Engineer: The target is a bacterial DM2 domain-containing protein: MAKSTTKTAEKAAPKAAPKDAEKPAAKGKKVAAPKGEGAKPNALQQPLKPSSELAAVVGDAALPRGEVVSKVWEYIKKHNLQNPENKREILADDKLKKVFGKDKCTMFEMNKHLAAHLKSA

The starting antibody Fv, numbered sequentially along each chain, is: VH: QVQLVQSGAEVKKPGSSVKVSCKASGGTFTSYLIHWVRQAPGQGLEYLGYIDPKKGETNYNEKFKGRVTITADKSTSTAYMELSSLRSEDTAVYYCARAETRDESGGFDYWGQGTMVTVSS VL: DVVMTQSPLSLPVTLGQPASISCRSSQSLLEYKGINLLYWFQQRPGQSPRRLIYKNSKRASGVPDRFSGSGSGTDFTLKISRVEAEDVGVYYCMQDFEGPITFGQGTKLEIK

The predicted pose of the binder on its target:
């Protein structure tokens, strides 16, 4: 549990995105966290169905999020999509552009993009 | 030989802003991401965001978006973190840390000495 | 956000004895081929954090071999095979699998 005592309330400016409301409750970044324990095992194993865009990269089988992430990394390595000047940056090919919505993505951002392309199966 | 040297301690009133500097030496400034992390007294570590000095690109923890601004000056090899609308819960030691961009090791290999920011009326 | 939970939060240890610190994540940190994006830092009293272990099992340069990391997925352990006086401090696990970067609460190791 990341214990932060800062309750920095963001300004009440509406973000352009209640798009966070679309995040799959099954995974994304919820976390309702457990106390004193890490992940909820059954939530981590819940199969998630990829969008048609993500399926072009990982196939269309419903898979746990960790397996999706692993298959995306397998694709990235196979196609040499890491920036050689910054290996924590992914330079999207045509298929990954449709998943990221842009030409590149850092590792910090990638899992958020992947989560947006996954739904409860 | 790598060294990150931060600016000195600051005492601030609520509602004001603070800008902390982090000067890097040893190595090529544009080959590293500069991250910012804080630690309230007696508490753990909390992540603020980073800058890629080569491209000027930033990524912020959403909890601080709107209040935090991270910049870099390549000519002086210095990164800056500014936090606005300060509150008493922003009292903390603020650290800069770097991460190599040319490999995948991750995890902050060098840290600055920390800058104490005290917010009190 | 990925929640990182450490136990114990306080760890008194007899000098020369082993120590073990647990870290659990709310999501799998497994990236690819057994690589877990889990890191350990040591913060000695009055000092900045120092990287001990990166990617769960790899020691950072200059870190003694009495420090080791193990585990996978959501459950990770930092072990110190023989605690020395210089090991006093707070130990943090960290993930950089998904932004924002998050840390465990810290485990304070003390010599009793």
């Amino acid at each position: 549990m990341a214990k932060s005592t800062t309750k920095t309330a963001e300004k009440a400016a509406p973000k352009a995105a209640p798009k966070d409301a679309e995040k799959p409750a099954a995974k994304g970044k919820k976390v309702a966290a457990p106390k004193g324990e890490g992940a909820k095992p059954n939530a981590l194993q819940q199969p998630l169905k990829p969008s048609s865009e993500l399926a072009a990269v990982v196939g269309d089988a419903a898979l746990p999020r960790g397996e999706v992430v692993s298959k995306v990394w397998e694709y990235i390595k196979k196609h040499n999509l890491q920036n050689p000047e910054n290996k924590r940056e992914i330079l999207a090919d045509d298929k990954l552009k449709k998943v990221f919505g842009k030409d590149k993505c850092t590792m910090f951002e990638m899992n958020k993009h992947l989560a947006a392309h996954l739904k409860s199966a | 030989q790598v060294q990150l040297v931060q600016s000195g301690a600051e005492v601030k009133k609520p509602g004001s802003s603070v800008k902390v500097s982090c000067k890097a030496s040893g190595g090529t400034f544009t080959s590293y991401l500069i991250h910012w992390v804080r630690q309230a007294p007696g508490q753990g570590l909390e992540y603020l965001g980073y800058i890629d000095p080569k491209k000027g690109e930033t990524n912020y923890n959403e909890k601080f978006k709107g209040r935090v601004t991270i910049t870099a000056d390549k000519s002086t090899s210095t990164a800056y973190m500014e936090l606005s609308s300060l509150r008493s819960e922003d009292t903390a030691v603020y650290y800069c840390a770097r991460a190599e961009t040319r490999d995948e090791s991750g995890g902050f290999d060098y840290w600055g000495q920390g800058t104490m920011v005290t917010v009190s009326s | 956000d990925v929640v990182m939970t450490q136990s114990p939060l306080s760890l008194p240890v007899t000098l020369g004895q082993p120590a073990s610190i647990s870290c659990r994540s709310s999501q799998s940190l497994l990236e690819y081929k057994g690589i877990n994006l889990l890191y350990w830092f040591q913060q000695r009293p009055g000092q900045s954090p120092r990287r001990l272990i990166y990617k769960n099992s790899k020691r950072a340069s200059g870190v003694p071999d009495r420090f080791s990391g193990s585990g996978s997925g959501t459950d990770f352990t930092l072990k110190i095979s023989r605690v020395e006086a210089e090991d006093v401090g707070v130990y943090y696990c960290m993930q950089d699998f998904e932004g924002p970067i998050t840390f465990g609460q810290g485990t304070k190791l003390e010599i009793k």

Analyst: All structures and outcomes here are computed predictions, untested by experiment.

Engineer: In CDR-H3, HC Thr101 contacts the target's Glu85–Lys87 loop, and HC Glu104 contacts target Lys77, Gln82 and Lys87. Would the antibody bind better or worse after HC Thr101Asn/Glu104Asn?

Analyst: Far worse, the prediction says, with no reliable pose. Losing the Lys77 salt bridge may contribute, but the mutations can't be separated.

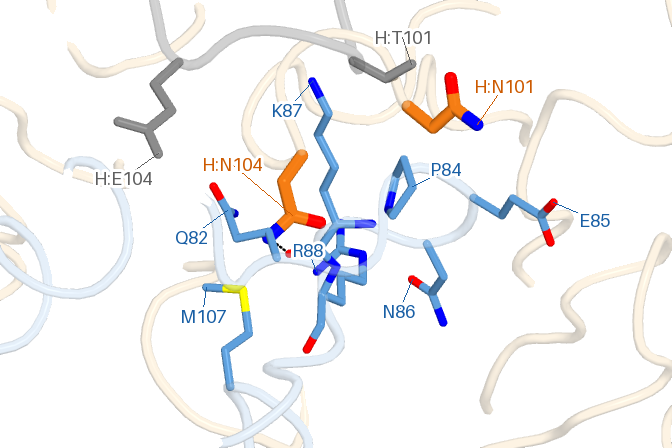
HC Thr101Asn/Glu104Asn near target Gln82, Glu85 and Lys87, with old side chains gray, new ones orange and the target blue. The close-ups each come from a single predicted structure, whose polar contacts are dashed; a bond that most other predictions lack is treated as absent in the text.

Engineer: In CDR-H2, HC Lys55 and Glu57 form salt bridges with target Glu89 and Lys104, respectively. Does binding get worse or better with HC Lys55Tyr/Glu57Val?

Analyst: Much worse, by prediction, and the pose is uncertain. Each old residue also sits near a like charge, but the attractions probably outweigh that.

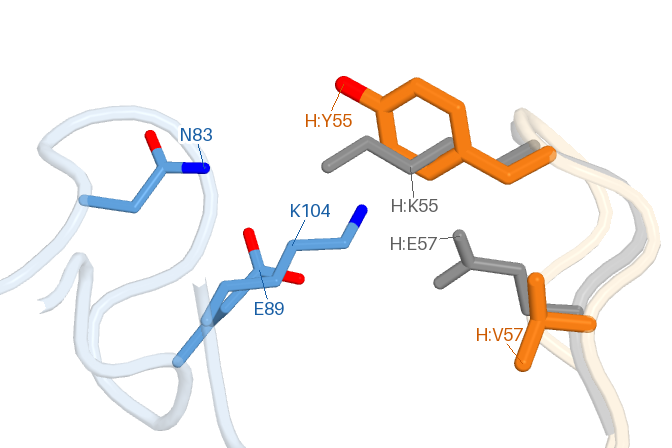
HC Lys55Tyr/Glu57Val on the earlier pose, near target Glu89 and Lys104.

Engineer: LC Phe97, in CDR-L3, rests against target Val69 and Asn111. What's the verdict on LC Phe97Gly?

Analyst: Unfavorable: far weaker predicted binding, without a dependable pose. Glycine presumably gives up the ring's packing and loosens the loop.

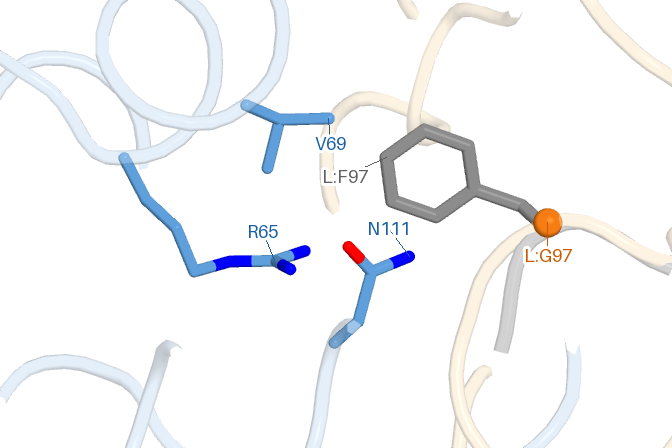
LC Phe97Gly on the earlier pose, near target Val69 and Asn111.

Engineer: HC Arg102, in CDR-H3, only grazes target Glu85 and Lys87. Does HC Arg102Ser weaken or strengthen the association?

Analyst: It weakens it sharply in the model, leaving no clear pose. Such faint contacts don't explain that, though attraction to Glu85 may matter.

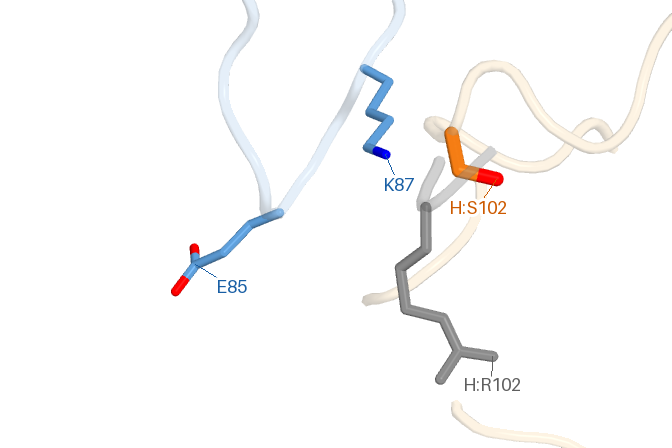
HC Arg102Ser on the earlier pose, near target Glu85 and Lys87.

Engineer: HC Thr101 hydrogen-bonds to the target backbone at Glu85 and Lys87 and lies against Asn86. Would binding be better or worse after HC Thr101Arg?

Analyst: Predicted to be far worse. No trustworthy pose emerges; arginine is probably too long for a spot that suits threonine's small hydroxyl-bearing side chain.

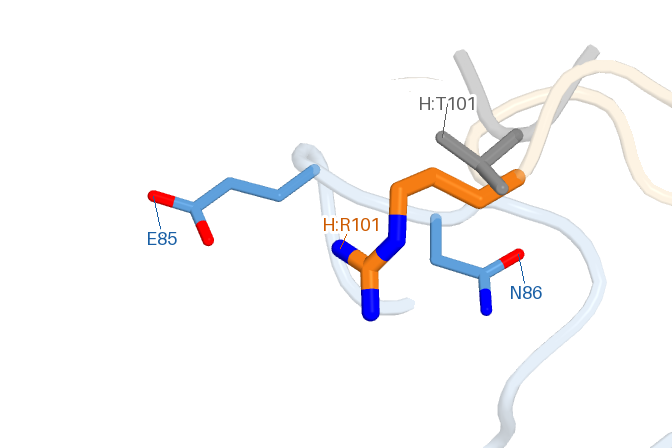
HC Thr101Arg on the earlier pose, near target Glu85 and Asn86.

Engineer: HC Glu100, in CDR-H3, hardly reaches target Arg88. Does binding get worse or better with HC Glu100Tyr?

Analyst: Better, by prediction, and this mutant becomes the current lead. The pose shifts, and HC Tyr100 and Asp103 gain backbone hydrogen bonds with target Arg88, which loses its salt bridge to LC Asp96. LC Leu30 replaces LC Glu31 against target Trp73. The benefit may come from reseating the loop.

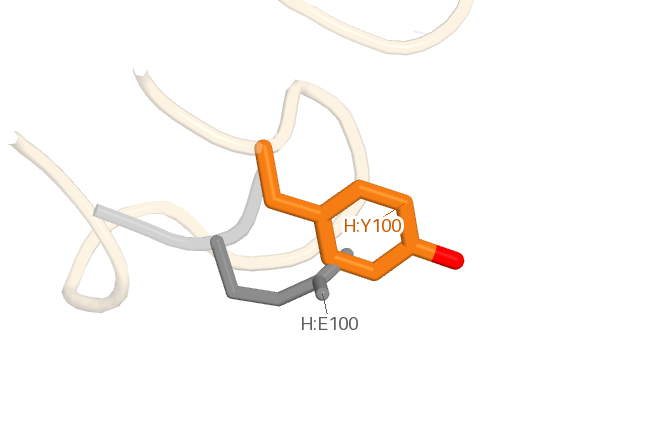
HC Glu100Tyr, with no target residue close enough to draw.

Engineer: LC Gly99, in CDR-L3, now just brushes target Phe108. What's the verdict on LC Gly99Leu?

Analyst: Unfavorable: much weaker computed binding. Leucine meets Phe108 and makes a backbone hydrogen bond with target Lys112, but in a different pose. The original arrangement likely has no room for it.

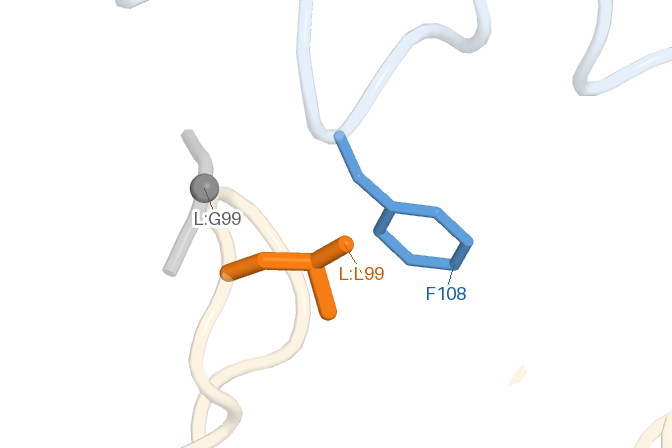
LC Gly99Leu beside target Phe108.

Engineer: HC Arg102 now leans on target Glu85. Does HC Arg102Tyr/LC Gly99Leu weaken or strengthen the association?

Analyst: It weakens it greatly in the model, with no settled pose. The leucine alone is very costly, so the tyrosine can't be judged.

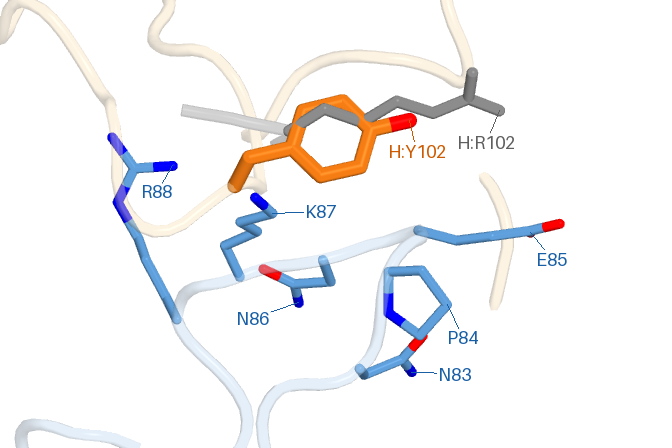
HC Arg102Tyr on the earlier pose, near target Glu85 and Lys87.

Engineer: LC Glu31, in CDR-L1, now has no stable contact. Would binding be better or worse after LC Glu31Ile?

Analyst: Predicted to be better, making this the current lead. Isoleucine packs against target Trp73 and makes a backbone hydrogen bond with Ser70. Among other shifts, HC Tyr47 reaches target Phe108 and LC Tyr32 hydrogen-bonds to target Lys77, while LC Leu30 leaves Trp73. A nonpolar side chain probably suits that ring better than a carboxylate.

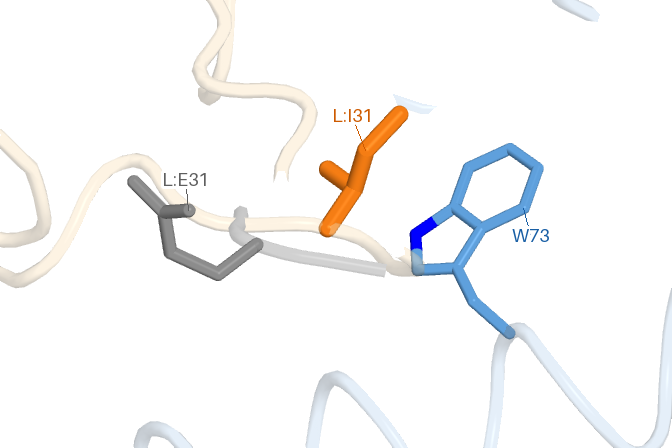
LC Glu31Ile beside target Trp73, overlaid on the new pose.

Engineer: LC Tyr32 lies against target Trp73 and Lys77. Does binding get worse or better with LC Tyr32Trp?

Analyst: Neither, by prediction, so the current lead stays. Tryptophan keeps the packing but loses the Lys77 hydrogen bond, while HC Arg102 gains a salt bridge to target Glu85. An aromatic ring may be enough here.

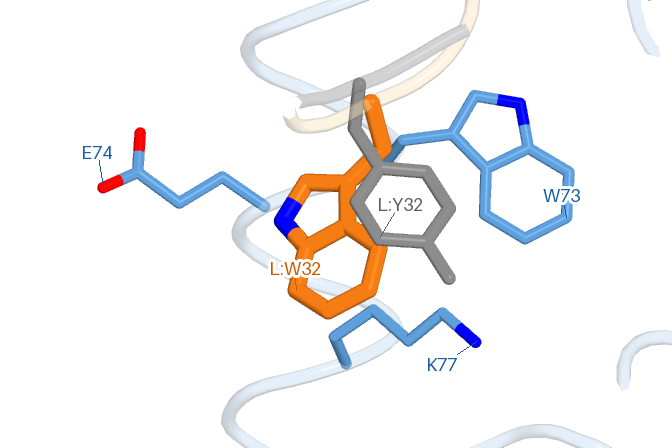
LC Tyr32Trp near target Trp73, Glu74 and Lys77, overlaid on the new pose.

Engineer: LC Glu98, in CDR-L3, rests on target Lys112. What's the verdict on LC Glu98Gly?

Analyst: Unfavorable: weaker predicted binding. Glycine scarcely touches target Asn111, and neighboring LC Phe97 trades Asn111 for target Trp73. Removing the side chain probably costs packing and loop stability.

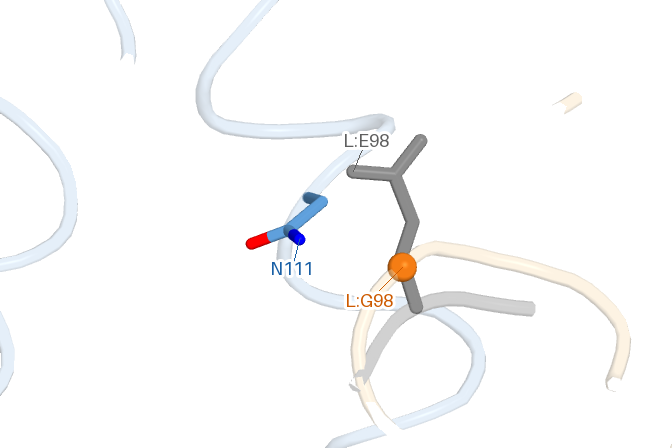
LC Glu98Gly beside target Asn111, overlaid on the new pose.

Engineer: HC Arg102 now only skims target Pro84, Glu85 and Lys87. Does HC Arg102Glu weaken or strengthen the association?

Analyst: It weakens it severely in the model. The pose shifts, and glutamate just grazes Lys87. Repulsion from Glu85 is plausible, but serine also does badly, suggesting that arginine itself contributes.

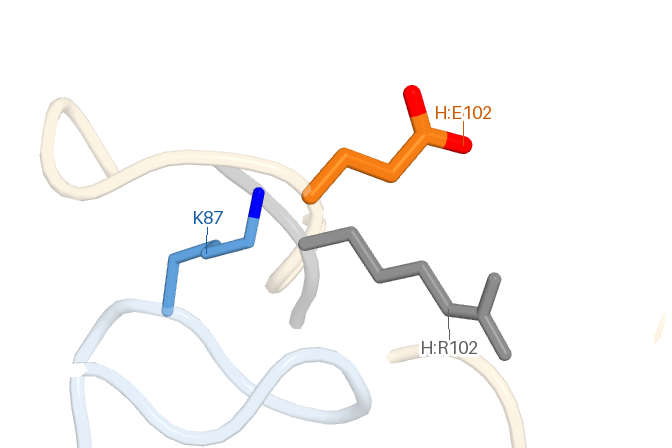
HC Arg102Glu beside target Lys87, overlaid on the new pose.

Engineer: Back at LC Glu98, against target Lys112, would binding be better or worse after LC Glu98Tyr?

Analyst: Neither; it's expected to be similar, and glutamate stays. Tyrosine packs against target Asn111 in a different pose. Given the glycine result, having a substantial side chain seems to matter more than charge.

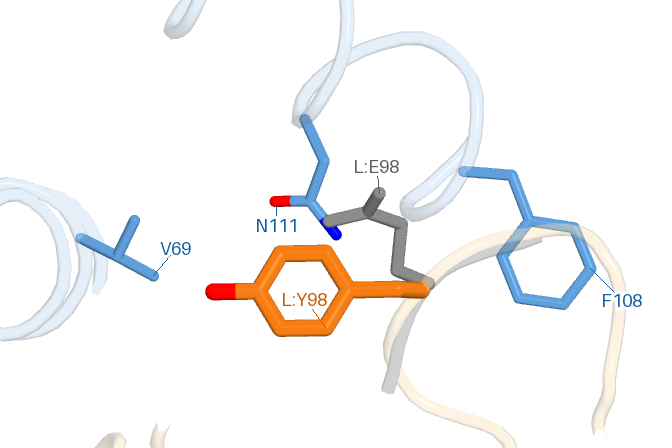
LC Glu98Tyr near target Val69, Phe108 and Asn111, overlaid on the new pose.

Engineer: LC Ile31 contacts target Ser70 and Trp73, while LC Lys58, in CDR-L2, has no lasting contact. Does binding get worse or better with LC Ile31Glu/Lys58Asn?

Analyst: Much worse, by prediction. Glutamate still meets Trp73 but loses the Ser70 bond, and LC Asn58 finds no steady partner. Hydrogen bonds from LC Tyr32 to target Lys77 and LC Gly99 to target Phe108 also go. Undoing the isoleucine likely contributes; the asparagine's share is unknown.

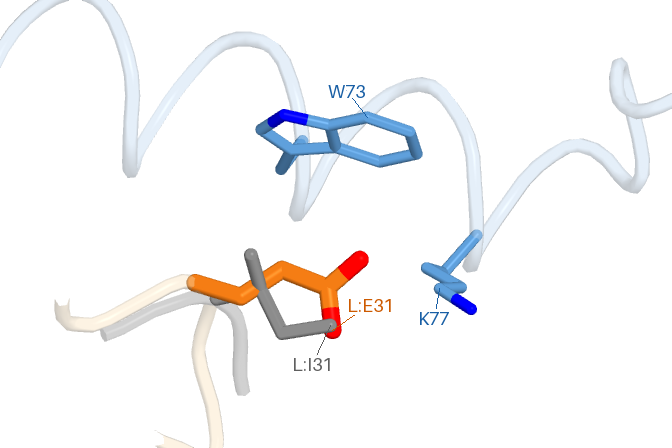
LC Ile31Glu near target Trp73 and Lys77, overlaid on the new pose.

Engineer: LC Leu37, in CDR-L1, lightly touches target Met107. What's the verdict on LC Leu37Tyr?

Analyst: Unfavorable: weaker computed binding. Tyrosine packs against Met107, but HC Glu104 loses that contact, HC Tyr47 leaves target Phe108, and LC Tyr32 loses its hydrogen bond to target Lys77. The larger ring seems to displace useful interactions.

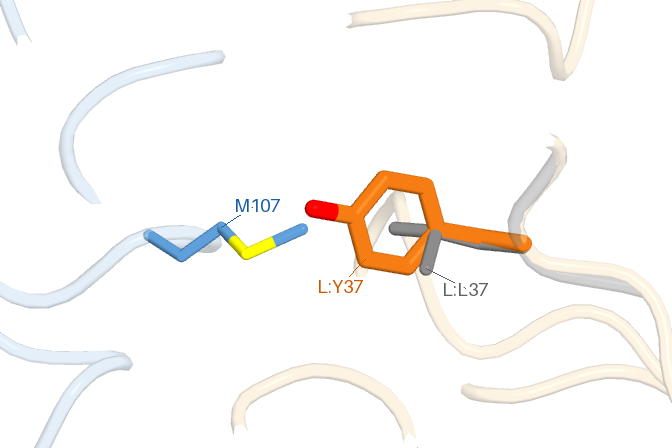
LC Leu37Tyr beside target Met107, overlaid on the new pose.

Engineer: With LC Ile31 on target Ser70 and Trp73, does LC Ile31Tyr weaken or strengthen the association?

Analyst: It does neither in the model, so isoleucine stays. Tyrosine keeps the Trp73 packing without the Ser70 bond, suggesting that uncharged bulk against the ring is what counts.

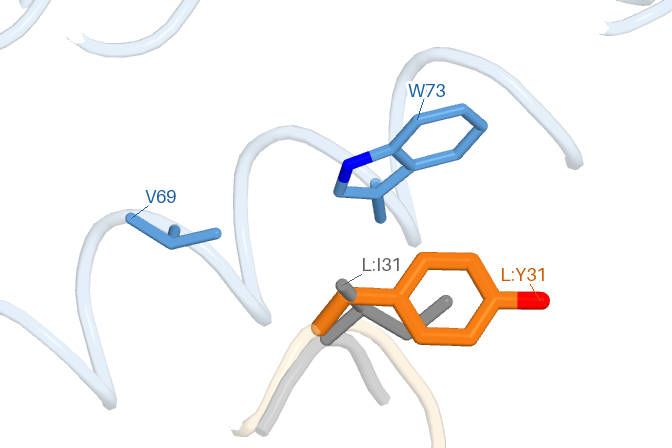
LC Ile31Tyr near target Val69 and Trp73, overlaid on the new pose.

Engineer: LC Ser28, in CDR-L1, grazes target Gly66, and LC Ile101, in CDR-L3, sits against target Phe108. Would binding be better or worse after LC Ser28Tyr/Ile101Phe?

Analyst: Predicted to be better, so this becomes the current lead. LC Tyr28 packs against target Leu44 and hydrogen-bonds to Gln45, while LC Phe101 keeps the Phe108 contact. In the shifted pose, HC Asn59 bonds to target Thr106 and HC Arg102 rests on target Glu85. Either ring could help, but neither is tried alone.

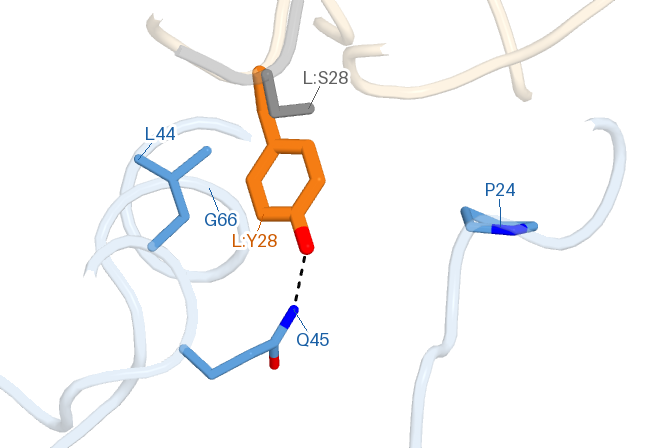
LC Ser28Tyr near target Leu44, Gln45 and Gly66, overlaid on the new pose.

Engineer: Which design ranks highest overall?

Analyst: The one carrying HC Glu100Tyr and LC Ser28Tyr/Glu31Ile/Ile101Phe, predicted to bind far better than the start: VH: QVQLVQSGAEVKKPGSSVKVSCKASGGTFTSYLIHWVRQAPGQGLEYLGYIDPKKGETNYNEKFKGRVTITADKSTSTAYMELSSLRSEDTAVYYCARAYTRDESGGFDYWGQGTMVTVSS VL: DVVMTQSPLSLPVTLGQPASISCRSSQYLLIYKGINLLYWFQQRPGQSPRRLIYKNSKRASGVPDRFSGSGSGTDFTLKISRVEAEDVGVYYCMQDFEGPFTFGQGTKLEIK

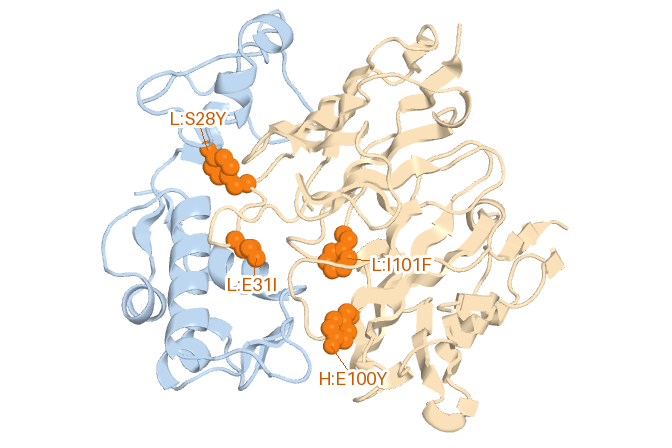
The final complex, with the target pale blue, the binder pale orange and side chains that differ from the start as orange spheres.

Engineer: What does this target want from a binder?

Analyst: The predictions favor aromatic and nonpolar packing: HC Tyr47, HC Tyr50 and LC Phe101 around target Phe108, LC Phe97 on target Val69, and isoleucine or tyrosine at LC 31 plus an aromatic at LC 32 against target Trp73. LC Tyr28, favored together with LC Phe101, extends the interface to target Leu44.

Along the target's Glu85–Glu89 stretch, they favor tyrosine over glutamate at HC 100, small polar HC Thr101 and positive HC Arg102. They also favor keeping the salt bridges from HC Lys55, Glu57 and Glu104 to target Glu89, Lys104 and Lys77, though that evidence comes from double mutants.

They disfavor glycine at LC 97 or 98, serine or glutamate at HC 102, and extra bulk at HC Thr101, LC Leu37 or LC Gly99, even where it adds a contact.